# Side-chain changes in a nanobody designed against a STAS/SEC14 domain protein

The starting design was a nanobody (VHH) modelled against a STAS/SEC14 domain-containing protein from Nonlabens. Structures and outcomes alike were computed rather than measured, with each change judged from the predicted interface.

Target sequence: MIKLIAVENPEILAFKVIQELEKDDVDWLIERIAKREKRQDESVLLYVEFEDFGELTITRIWDHFKMLLNHIMELLATVKKIAVVTSNISLREKLSMEFKIVPKIAFNSFDLHEKDVAADWLVKEK

Starting nanobody: QVQLVESGGGLVQAGGSLRLSCAASGRTSSIDIMAWFRQAPGKEREFVAAVNRDGNTLYADSVKGRFTISRDNAKNTVFLQMNSLKPEDTAVYYCAAFVWTDRGKITRAIGYWGQGTQVTVSS

Backbone model:
Amino acid sequence: MIKLIAVENPEILAFKVIQELEKDDVDWLIERIAKREKRQDESVLLYVEFEDFGELTITRIWDHFKMLLNHIMELLATVKKIAVVTSNISLREKLSMEFKIVPKIAFNSFDLHEKDVAADWLVKEK
Amino acid sequence: QVQLVESGGGLVQAGGSLRLSCAASGRTSSIDIMAWFRQAPGKEREFVAAVNRDGNTLYADSVKGRFTISRDNAKNTVFLQMNSLKPEDTAVYYCAAFVWTDRGKITRAIGYWGQGTQVTVSS
């Protein structure tokens, strides 16, 4: 389950992952990103926060999150920067390795107590 | 502005191998990522593998260890070496290329697709 959340800066499109992602959640996420990119005529600054999960739950989330690879072409066309906020070090490492293929998408990850740091990083021009 | 032509598909028995090629032509100097996707009948197109200009690769879990993507930047050609083929690998295989372009102050990616090549793995 994934939902839209509000953050102070209106330039940021923000989501929170609450439970395991299903295929419909992934399809919904891709549609929301594409809709935002079209509305603003500009690549999206993406903030994704994960609720604090147990290790078993995070493994299943990772398996469903990899369904995003089927949409890699759409993501490359619509996203400029991604900040991931999670307490799970294994997820941060896996995402960091996967994003090496697409260095033009700026990727960074942050701990759950670093939410404001993540938001500030997303809006940096560098 | 970029055209992609796949070749190397065909019929092969399970456990066999095939090598797919995709040649890019046109404004190829701006191609960053080249990739392979596949689509089986009645299924959605799925990611197979990608390689960027620096040689970093990414594979779908279903093909990891069996398939190898490689790229010749001088010839603007991407290859997919497919080993230990299974009937589940039967699909039309599509080449894709990503080009970065500037539109005003914004850099965007544009995707180009080939026509596809059929791979059939018989049991």

Numbering runs sequentially along each chain. The nanobody's framework residues Phe47, Phe37 and Trp113 lay against target Leu69, Ile72 and Met73, respectively. CDR2 met target Ile101, while CDR3 covered target Met73 and Leu76 and reached the loops bearing Glu42 and Lys104. Binder Glu44 and Asp61 formed salt bridges with target Lys23 and Lys66.

Each mutant carried paired nanobody substitutions and was compared with the incumbent, the best design so far, from which it was made.

## 1. Ala96→Leu/Trp100→Pro

In CDR3, Ala96 had no stable target contact, while Trp100 rested on target Leu76 and Lys104. For this mutant, predicted association was disfavored relative to the incumbent, which stayed. No reliable pose emerged. Proline may have distorted the loop, or leucine crowded its base.

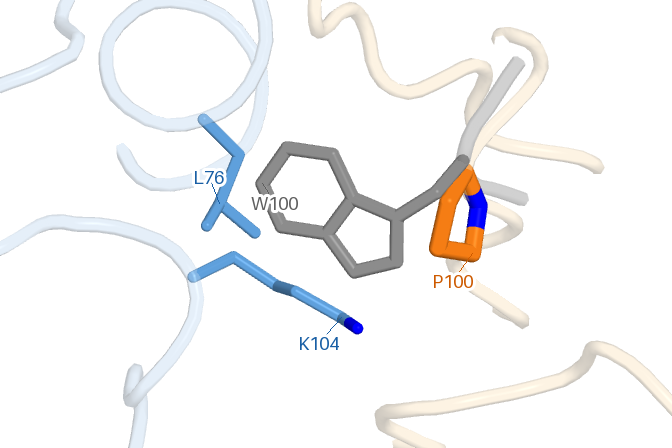
Trp100→Pro beside target Leu76 and Lys104, with the old side chain gray, the new one orange and target residues blue. The close-ups each come from a single predicted structure, whose polar contacts are dashed; only those that persist from model to model count as bonds in the text.

## 2. Tyr59→Phe/Thr107→Ile

Neither Tyr59 in CDR2 nor Thr107 in CDR3 held a steady contact. The substitutions were neutral with respect to predicted affinity and were dropped. Phe59 only grazed target Leu69, and Ile107 target Ser43, probably burying too little surface to matter.

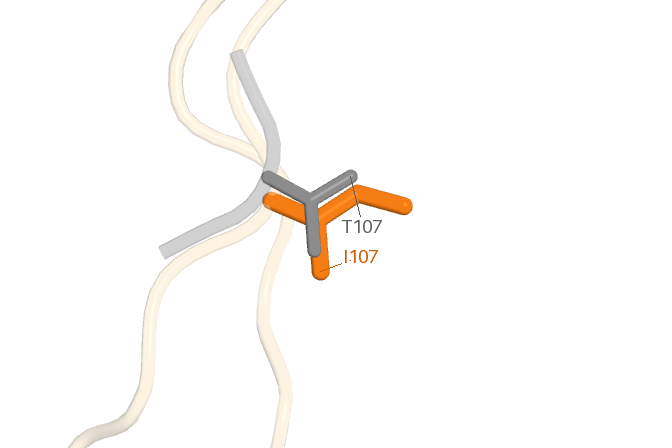
Thr107→Ile, with no target residue near enough to draw.

## 3. Ile106→Arg/Thr107→Asn

In CDR3, Ile106 leaned on target Glu42, and Thr107 had no regular partner. Applied to the incumbent, the pair favored predicted binding and was carried forward.

Arg106 formed salt bridges with target Glu37 and Asp41 while lying against Asp41 and Glu42. Asn107 made a backbone hydrogen bond with target Ser43, and binder Lys105 settled against target Glu42. A positive side chain plausibly suited this acidic patch better than a hydrocarbon, although neither substitution was tested alone.

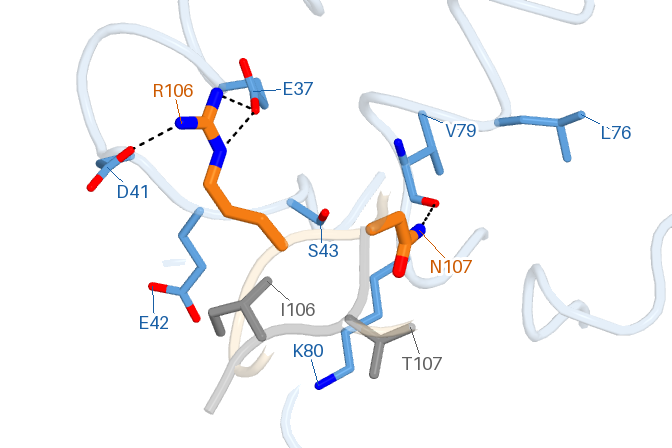
Ile106→Arg/Thr107→Asn near target Glu37, Asp41, Glu42 and Ser43.

## 4. Asn56→Gly/Leu58→Phe

In CDR2, Asn56 touched target Lys100, and Leu58 sat against target Leu69, Glu98 and Ile101. Predicted affinity was compromised, and the incumbent stood. Gly56 only brushed target Ile101, while Phe58 kept leucine's partners. Glycine may have loosened the loop, or the ring may have fitted poorly.

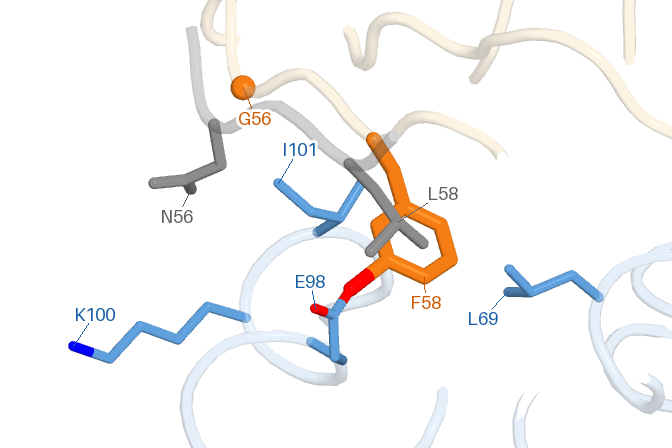
Asn56→Gly/Leu58→Phe with target Leu69, Glu98, Lys100 and Ile101.

## 5. Ile33→Leu/Phe98→Ile

Ile33 in CDR1 skimmed target Leu76, Ile101 and Val102, while Phe98 in CDR3 covered target Met73 and Leu76. With these substitutions, the modelled interaction was reinforced, and the mutant became the incumbent.

Leu33 now packed against target Ile101, and Ile98 retained both of phenylalanine's partners. The chemistry remained hydrophobic, so the gain probably came from a better match of shape.

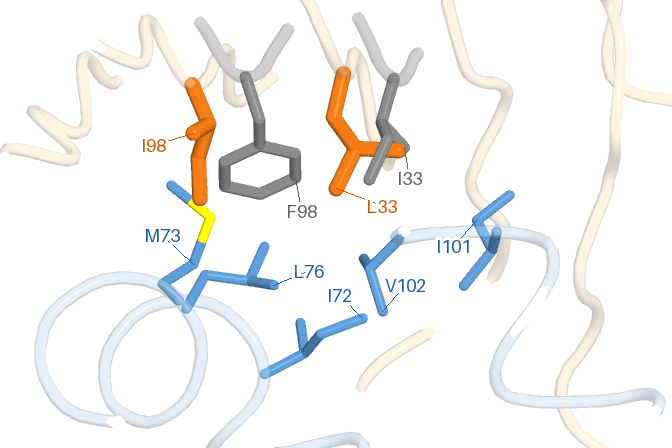
Ile33→Leu/Phe98→Ile among target Met73, Leu76, Ile101 and Val102.

## 6. Leu58→Ile/Ile98→Phe

Leu58 contacted target Leu69, Glu98 and Ile101, and Ile98 contacted target Met73 and Leu76. The mutant's predicted association was on par with that of the incumbent, which was retained.

Ile58 kept the same partners, while Phe98 shifted to target Ile72 and Met73. Binder Asp32 gained a salt bridge to target Lys104, but binder Trp113 left target Met73. Position 98 apparently tolerated either hydrophobic residue, hinting that Leu33 had mattered in the preceding gain.

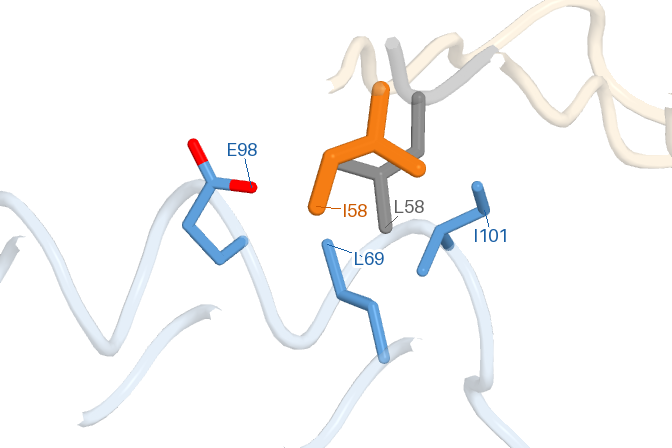
Leu58→Ile against target Leu69, Glu98 and Ile101.

## 7. Thr57→Lys/Gly111→Phe

Thr57 in CDR2 lightly touched target Ile101, as Gly111 in CDR3 did target Met73. The substitutions reduced predicted affinity and were discarded.

Lys57 remained peripheral. Phe111 packed onto target Met73, but binder Ile98 lost that contact, and binder Glu44 lost its salt bridge to target Lys23. The ring may have displaced existing packing.

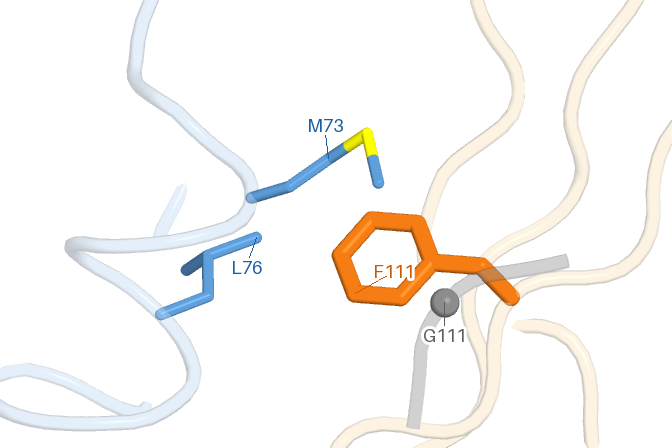
Gly111→Phe near target Met73 and Leu76.

## 8. Ser29→Phe/Gly111→Pro

Ser29 in CDR1 had no lasting target contact, and Gly111 grazed target Met73. Applied to the incumbent, the pair favored modelled binding and was kept.

The contacts did not explain this: Phe29 found no partner, Pro111 still only grazed Met73, and binder Lys105 lost a backbone hydrogen bond to target Ser43. Proline might have stiffened CDR3 in a useful conformation.

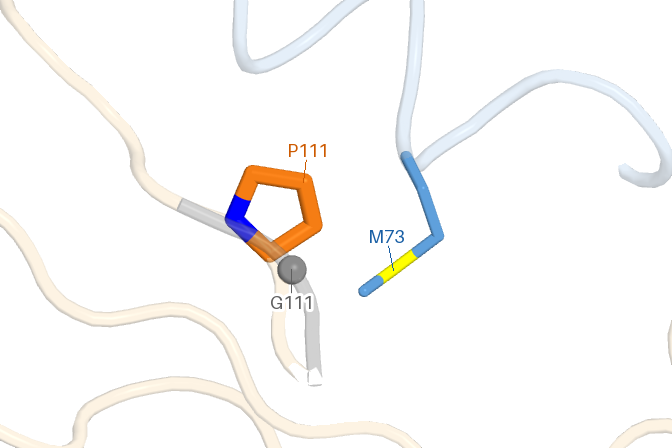
Gly111→Pro beside target Met73.

## 9. Asn56→Asp/Ile98→Arg

Asn56 lay at the edge of target Lys100 and Ile101, while Ile98 rested on target Met73 and Leu76. Predicted affinity was compromised, so neither substitution was retained.

Asp56 stayed marginal. Arg98 kept only Leu76, and binder Ala96 also lost target Met73. A charge was probably ill suited to this hydrophobic stretch of helix.

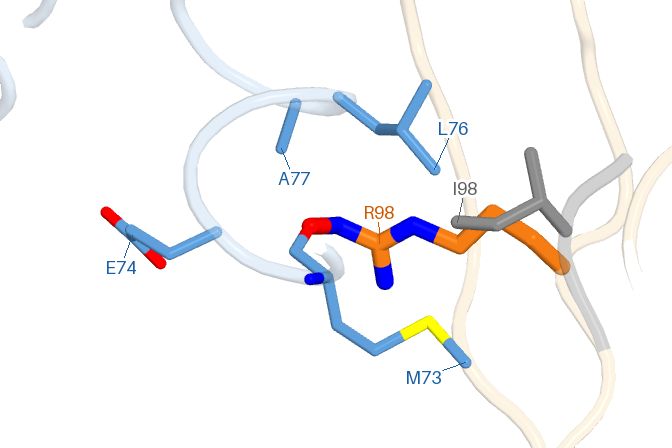
Ile98→Arg near target Met73, Glu74, Leu76 and Ala77.

## 10. Asp32→Glu/Asn56→Tyr

Asp32 in CDR1 just reached target Lys104, and Asn56 skirted target Lys100 and Ile101. With these substitutions, the predicted interaction was undisturbed, and the incumbent remained. Glu32 and Tyr56 packed more fully against those same residues, but extra contact at the rim seemed to count for little.

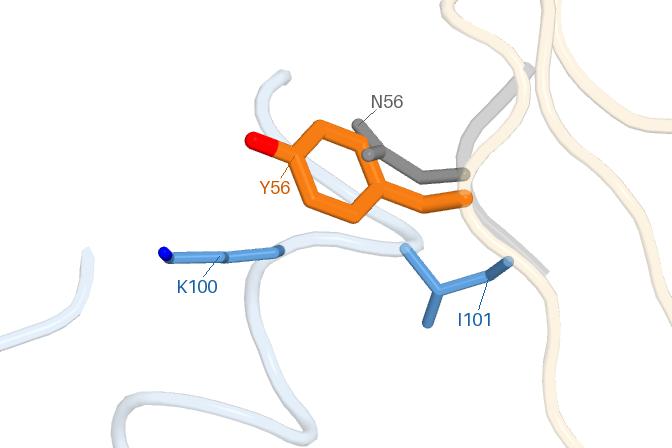
Asn56→Tyr beside target Lys100 and Ile101.

## 11. Leu58→Trp/Pro111→Ser

Leu58 sat against target Leu69 and Ile101, and Pro111 brushed target Met73. For this mutant, predicted association was strongly disfavored, leaving the incumbent in place.

Trp58 added a contact with target Glu98 and Ser111 still brushed Met73, while binder Phe37 lost target Asn70. As with phenylalanine, a ring at 58 may have been too bulky, though losing proline's rigidity could also have contributed.

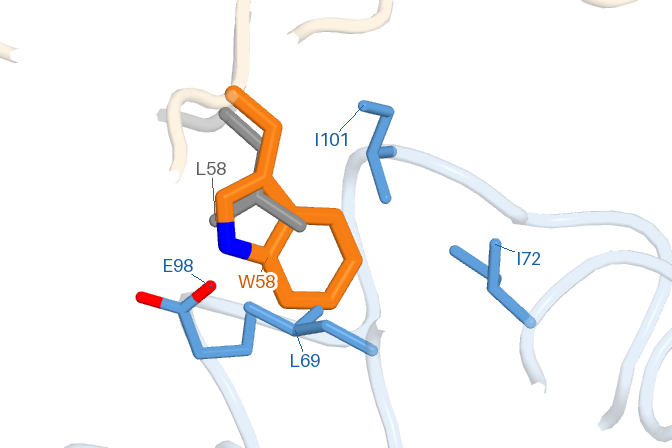
Leu58→Trp among target Leu69, Ile72, Glu98 and Ile101.

## 12. Asn52→Arg/Asp102→Tyr

Asn52 in CDR2 packed against target Ile101 and hydrogen-bonded to its backbone, whereas Asp102 in CDR3 had no steady partner. The substitutions reduced predicted affinity and were set aside.

Arg52 lay across target Ile101 and Pro103 without that hydrogen bond, and Tyr102 made no stable contact. Binder Asn107 also lost its bond to target Ser43. A short amide was probably better placed than arginine to meet the target backbone.

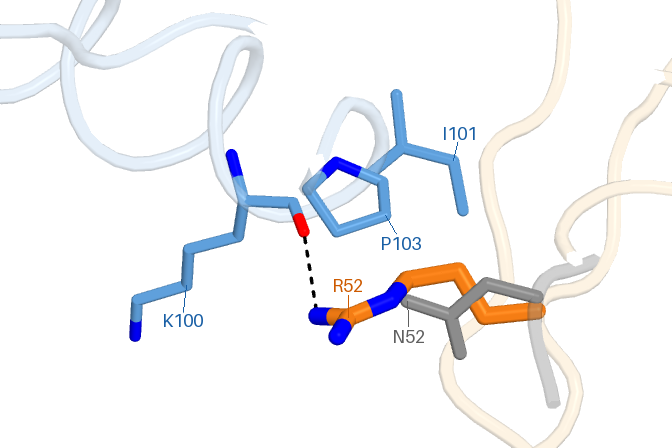
Asn52→Arg near target Lys100, Ile101 and Pro103.

## 13. Lys105→Leu/Asn107→His

In CDR3, Lys105 grazed target Lys80, and Asn107 made a backbone hydrogen bond with target Ser43. Applied to the incumbent, the pair was predicted to be binding-neutral and was not adopted.

Leu105 had no regular partner, and His107 merely brushed Ser43. The hydrogen bond thus seemed dispensable, suggesting that Arg106 had supplied more of the gain in mutant 3.

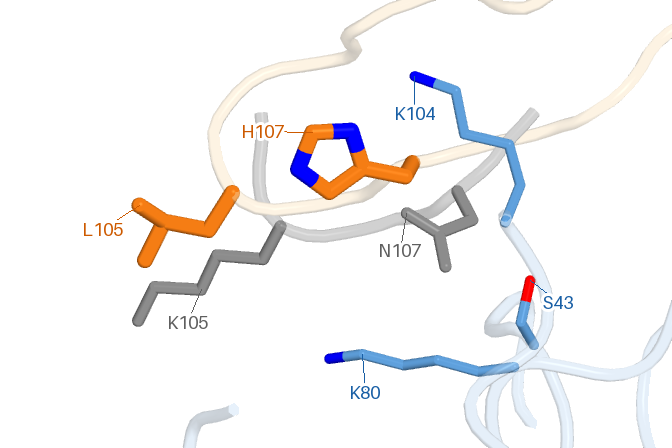
Lys105→Leu/Asn107→His near target Ser43, Lys80 and Lys104.

## 14. Leu58→Ala/Trp100→Asp

Leu58 contacted target Leu69 and Ile101, while Trp100 lay on target Leu76 and Lys104. Predicted affinity improved, and this mutant became the incumbent.

Asp100 formed a salt bridge with Lys104, and Ala58 only skimmed Ile101. Binder Leu33 gained target Ile72 and Leu76, and binder Phe47 gained packing on target Asn70, although binder Ala109 left target Leu76. Besides the charge pairing, smaller side chains may have let the surfaces settle closer.

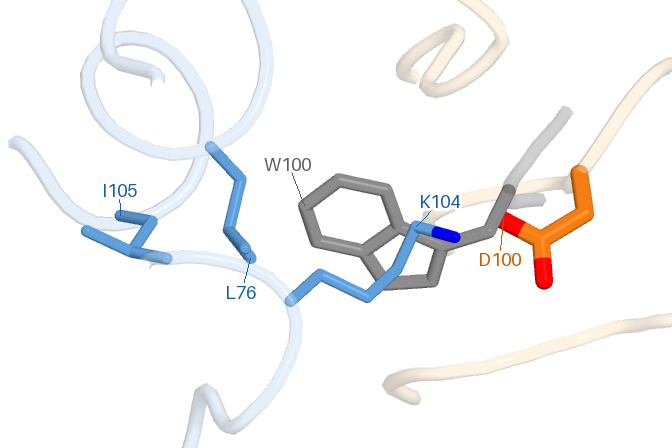
Trp100→Asp beside target Leu76, Lys104 and Ile105.

## 15. Leu33→Ile/Ala58→Leu

Leu33 spanned target Ile72, Leu76 and Ile101, which Ala58 barely reached. With both reverted to their starting residues, the modelled interaction was undermined, so the incumbent stayed.

Ile33 contacted target Leu76 and Val102, and Leu58 regained target Leu69 and Ile101. However, binder Ala50 lost target Ile101, and binder Asn52 lost a hydrogen bond to the backbone of target Lys100. Leu33 and Ala58 together apparently allowed CDR2 to seat better.

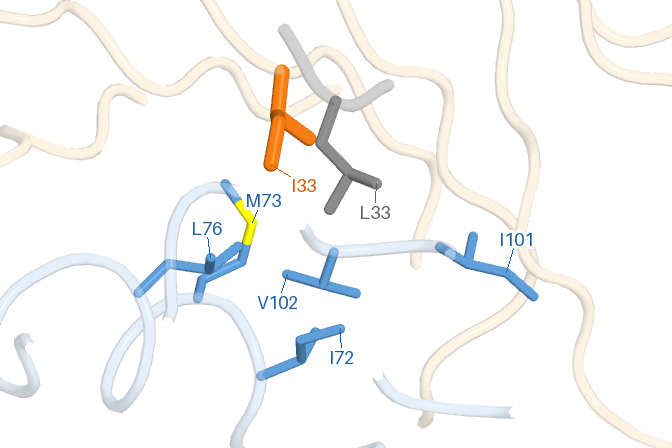
Leu33→Ile among target Ile72, Leu76, Ile101 and Val102.

## 16. Tyr59→Asp/Ala96→Leu

Tyr59 lightly touched target Leu69, and Ala96 packed against target Met73. The mutant's predicted association was disfavored relative to the incumbent, which was kept.

Asp59 made a backbone hydrogen bond with target Lys66, and Leu96 retained Met73. CDR3 gained contacts, but binder Leu33, Phe37 and Phe47 lost packing on target Leu76, Met73 and Ile72, respectively. Leucine may have wedged the central surfaces apart, consistent with mutant 1.

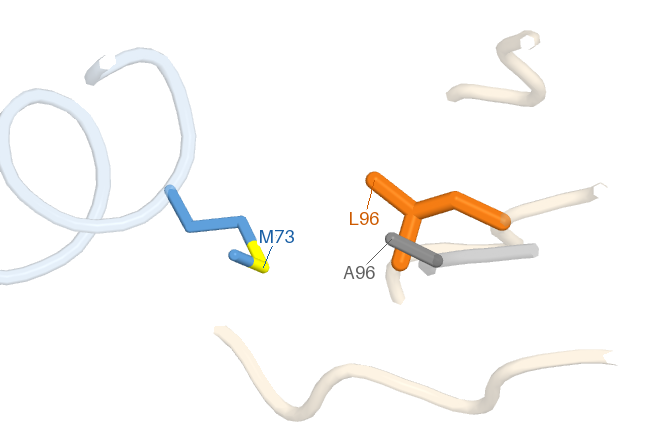
Ala96→Leu against target Met73.

## 17. Asn56→Tyr/Lys105→Ser

Asn56 hydrogen-bonded to the backbone of target Lys100 and touched target Ile101, while Lys105 had no steady contact. The substitutions were neutral with respect to predicted affinity and were not carried forward.

Tyr56 traded the hydrogen bond for packing on both residues, perhaps an even exchange, and Ser105 found no partner. Binder Arg108 gained salt bridges with target Glu37 and Asp41, while binder Pro111 lost target Met73.

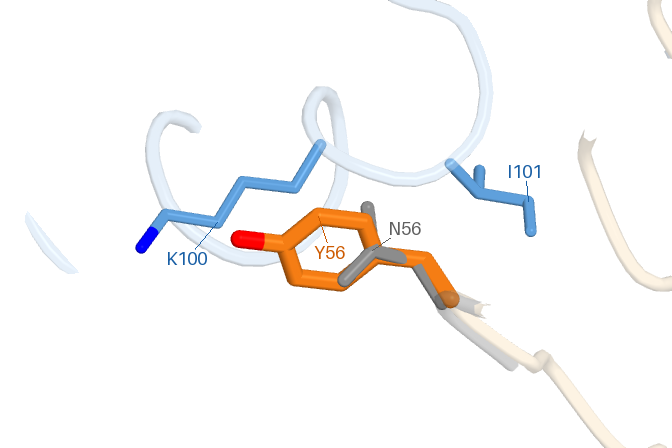
Asn56→Tyr against target Lys100 and Ile101.

## The resulting design

The best design overall was mutant 14, carrying Ser29→Phe/Ile33→Leu/Leu58→Ala/Phe98→Ile/Trp100→Asp/Ile106→Arg/Thr107→Asn/Gly111→Pro. Its predicted binding was far better than the starting design's, with moderate confidence in the interface.

Final nanobody: QVQLVESGGGLVQAGGSLRLSCAASGRTFSIDLMAWFRQAPGKEREFVAAVNRDGNTAYADSVKGRFTISRDNAKNTVFLQMNSLKPEDTAVYYCAAIVDTDRGKRNRAIPYWGQGTQVTVSS

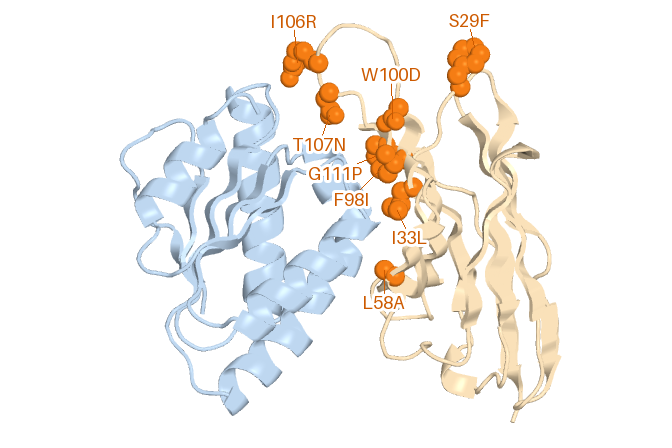
The final complex, with the target pale blue, the nanobody pale orange and side chains that differ from the start as orange spheres.

## What this target wants from a binder

The predictions favored close hydrophobic packing over target Leu69, Ile72, Met73, Leu76 and Ile101. The binder supplied this through framework Phe37, Phe47 and Trp113, leucine at 33, and isoleucine or phenylalanine at 98. Alanine was preferred at 58 and 96, and proline at 111, although paired substitutions left individual contributions uncertain.

Around that core, the predictions favored complementary polar groups: binder Asn52 against the backbone of target Lys100 and Ile101, Asp100 against target Lys104, and Arg106 against target Asp41. Binder Glu44 and Asp61 also paired with target Lys23 and Lys66. Binder positions 105 and 107 appeared permissive, and 56 accepted asparagine or tyrosine.

Features to avoid, judging by the less favorable predictions, were aromatic rings at binder positions 58 and 111, leucine at 96, arginine at 52 or 98, and proline at 100. Added bulk often accompanied lost contacts elsewhere, so the models favored side chains that let the whole interface fit together.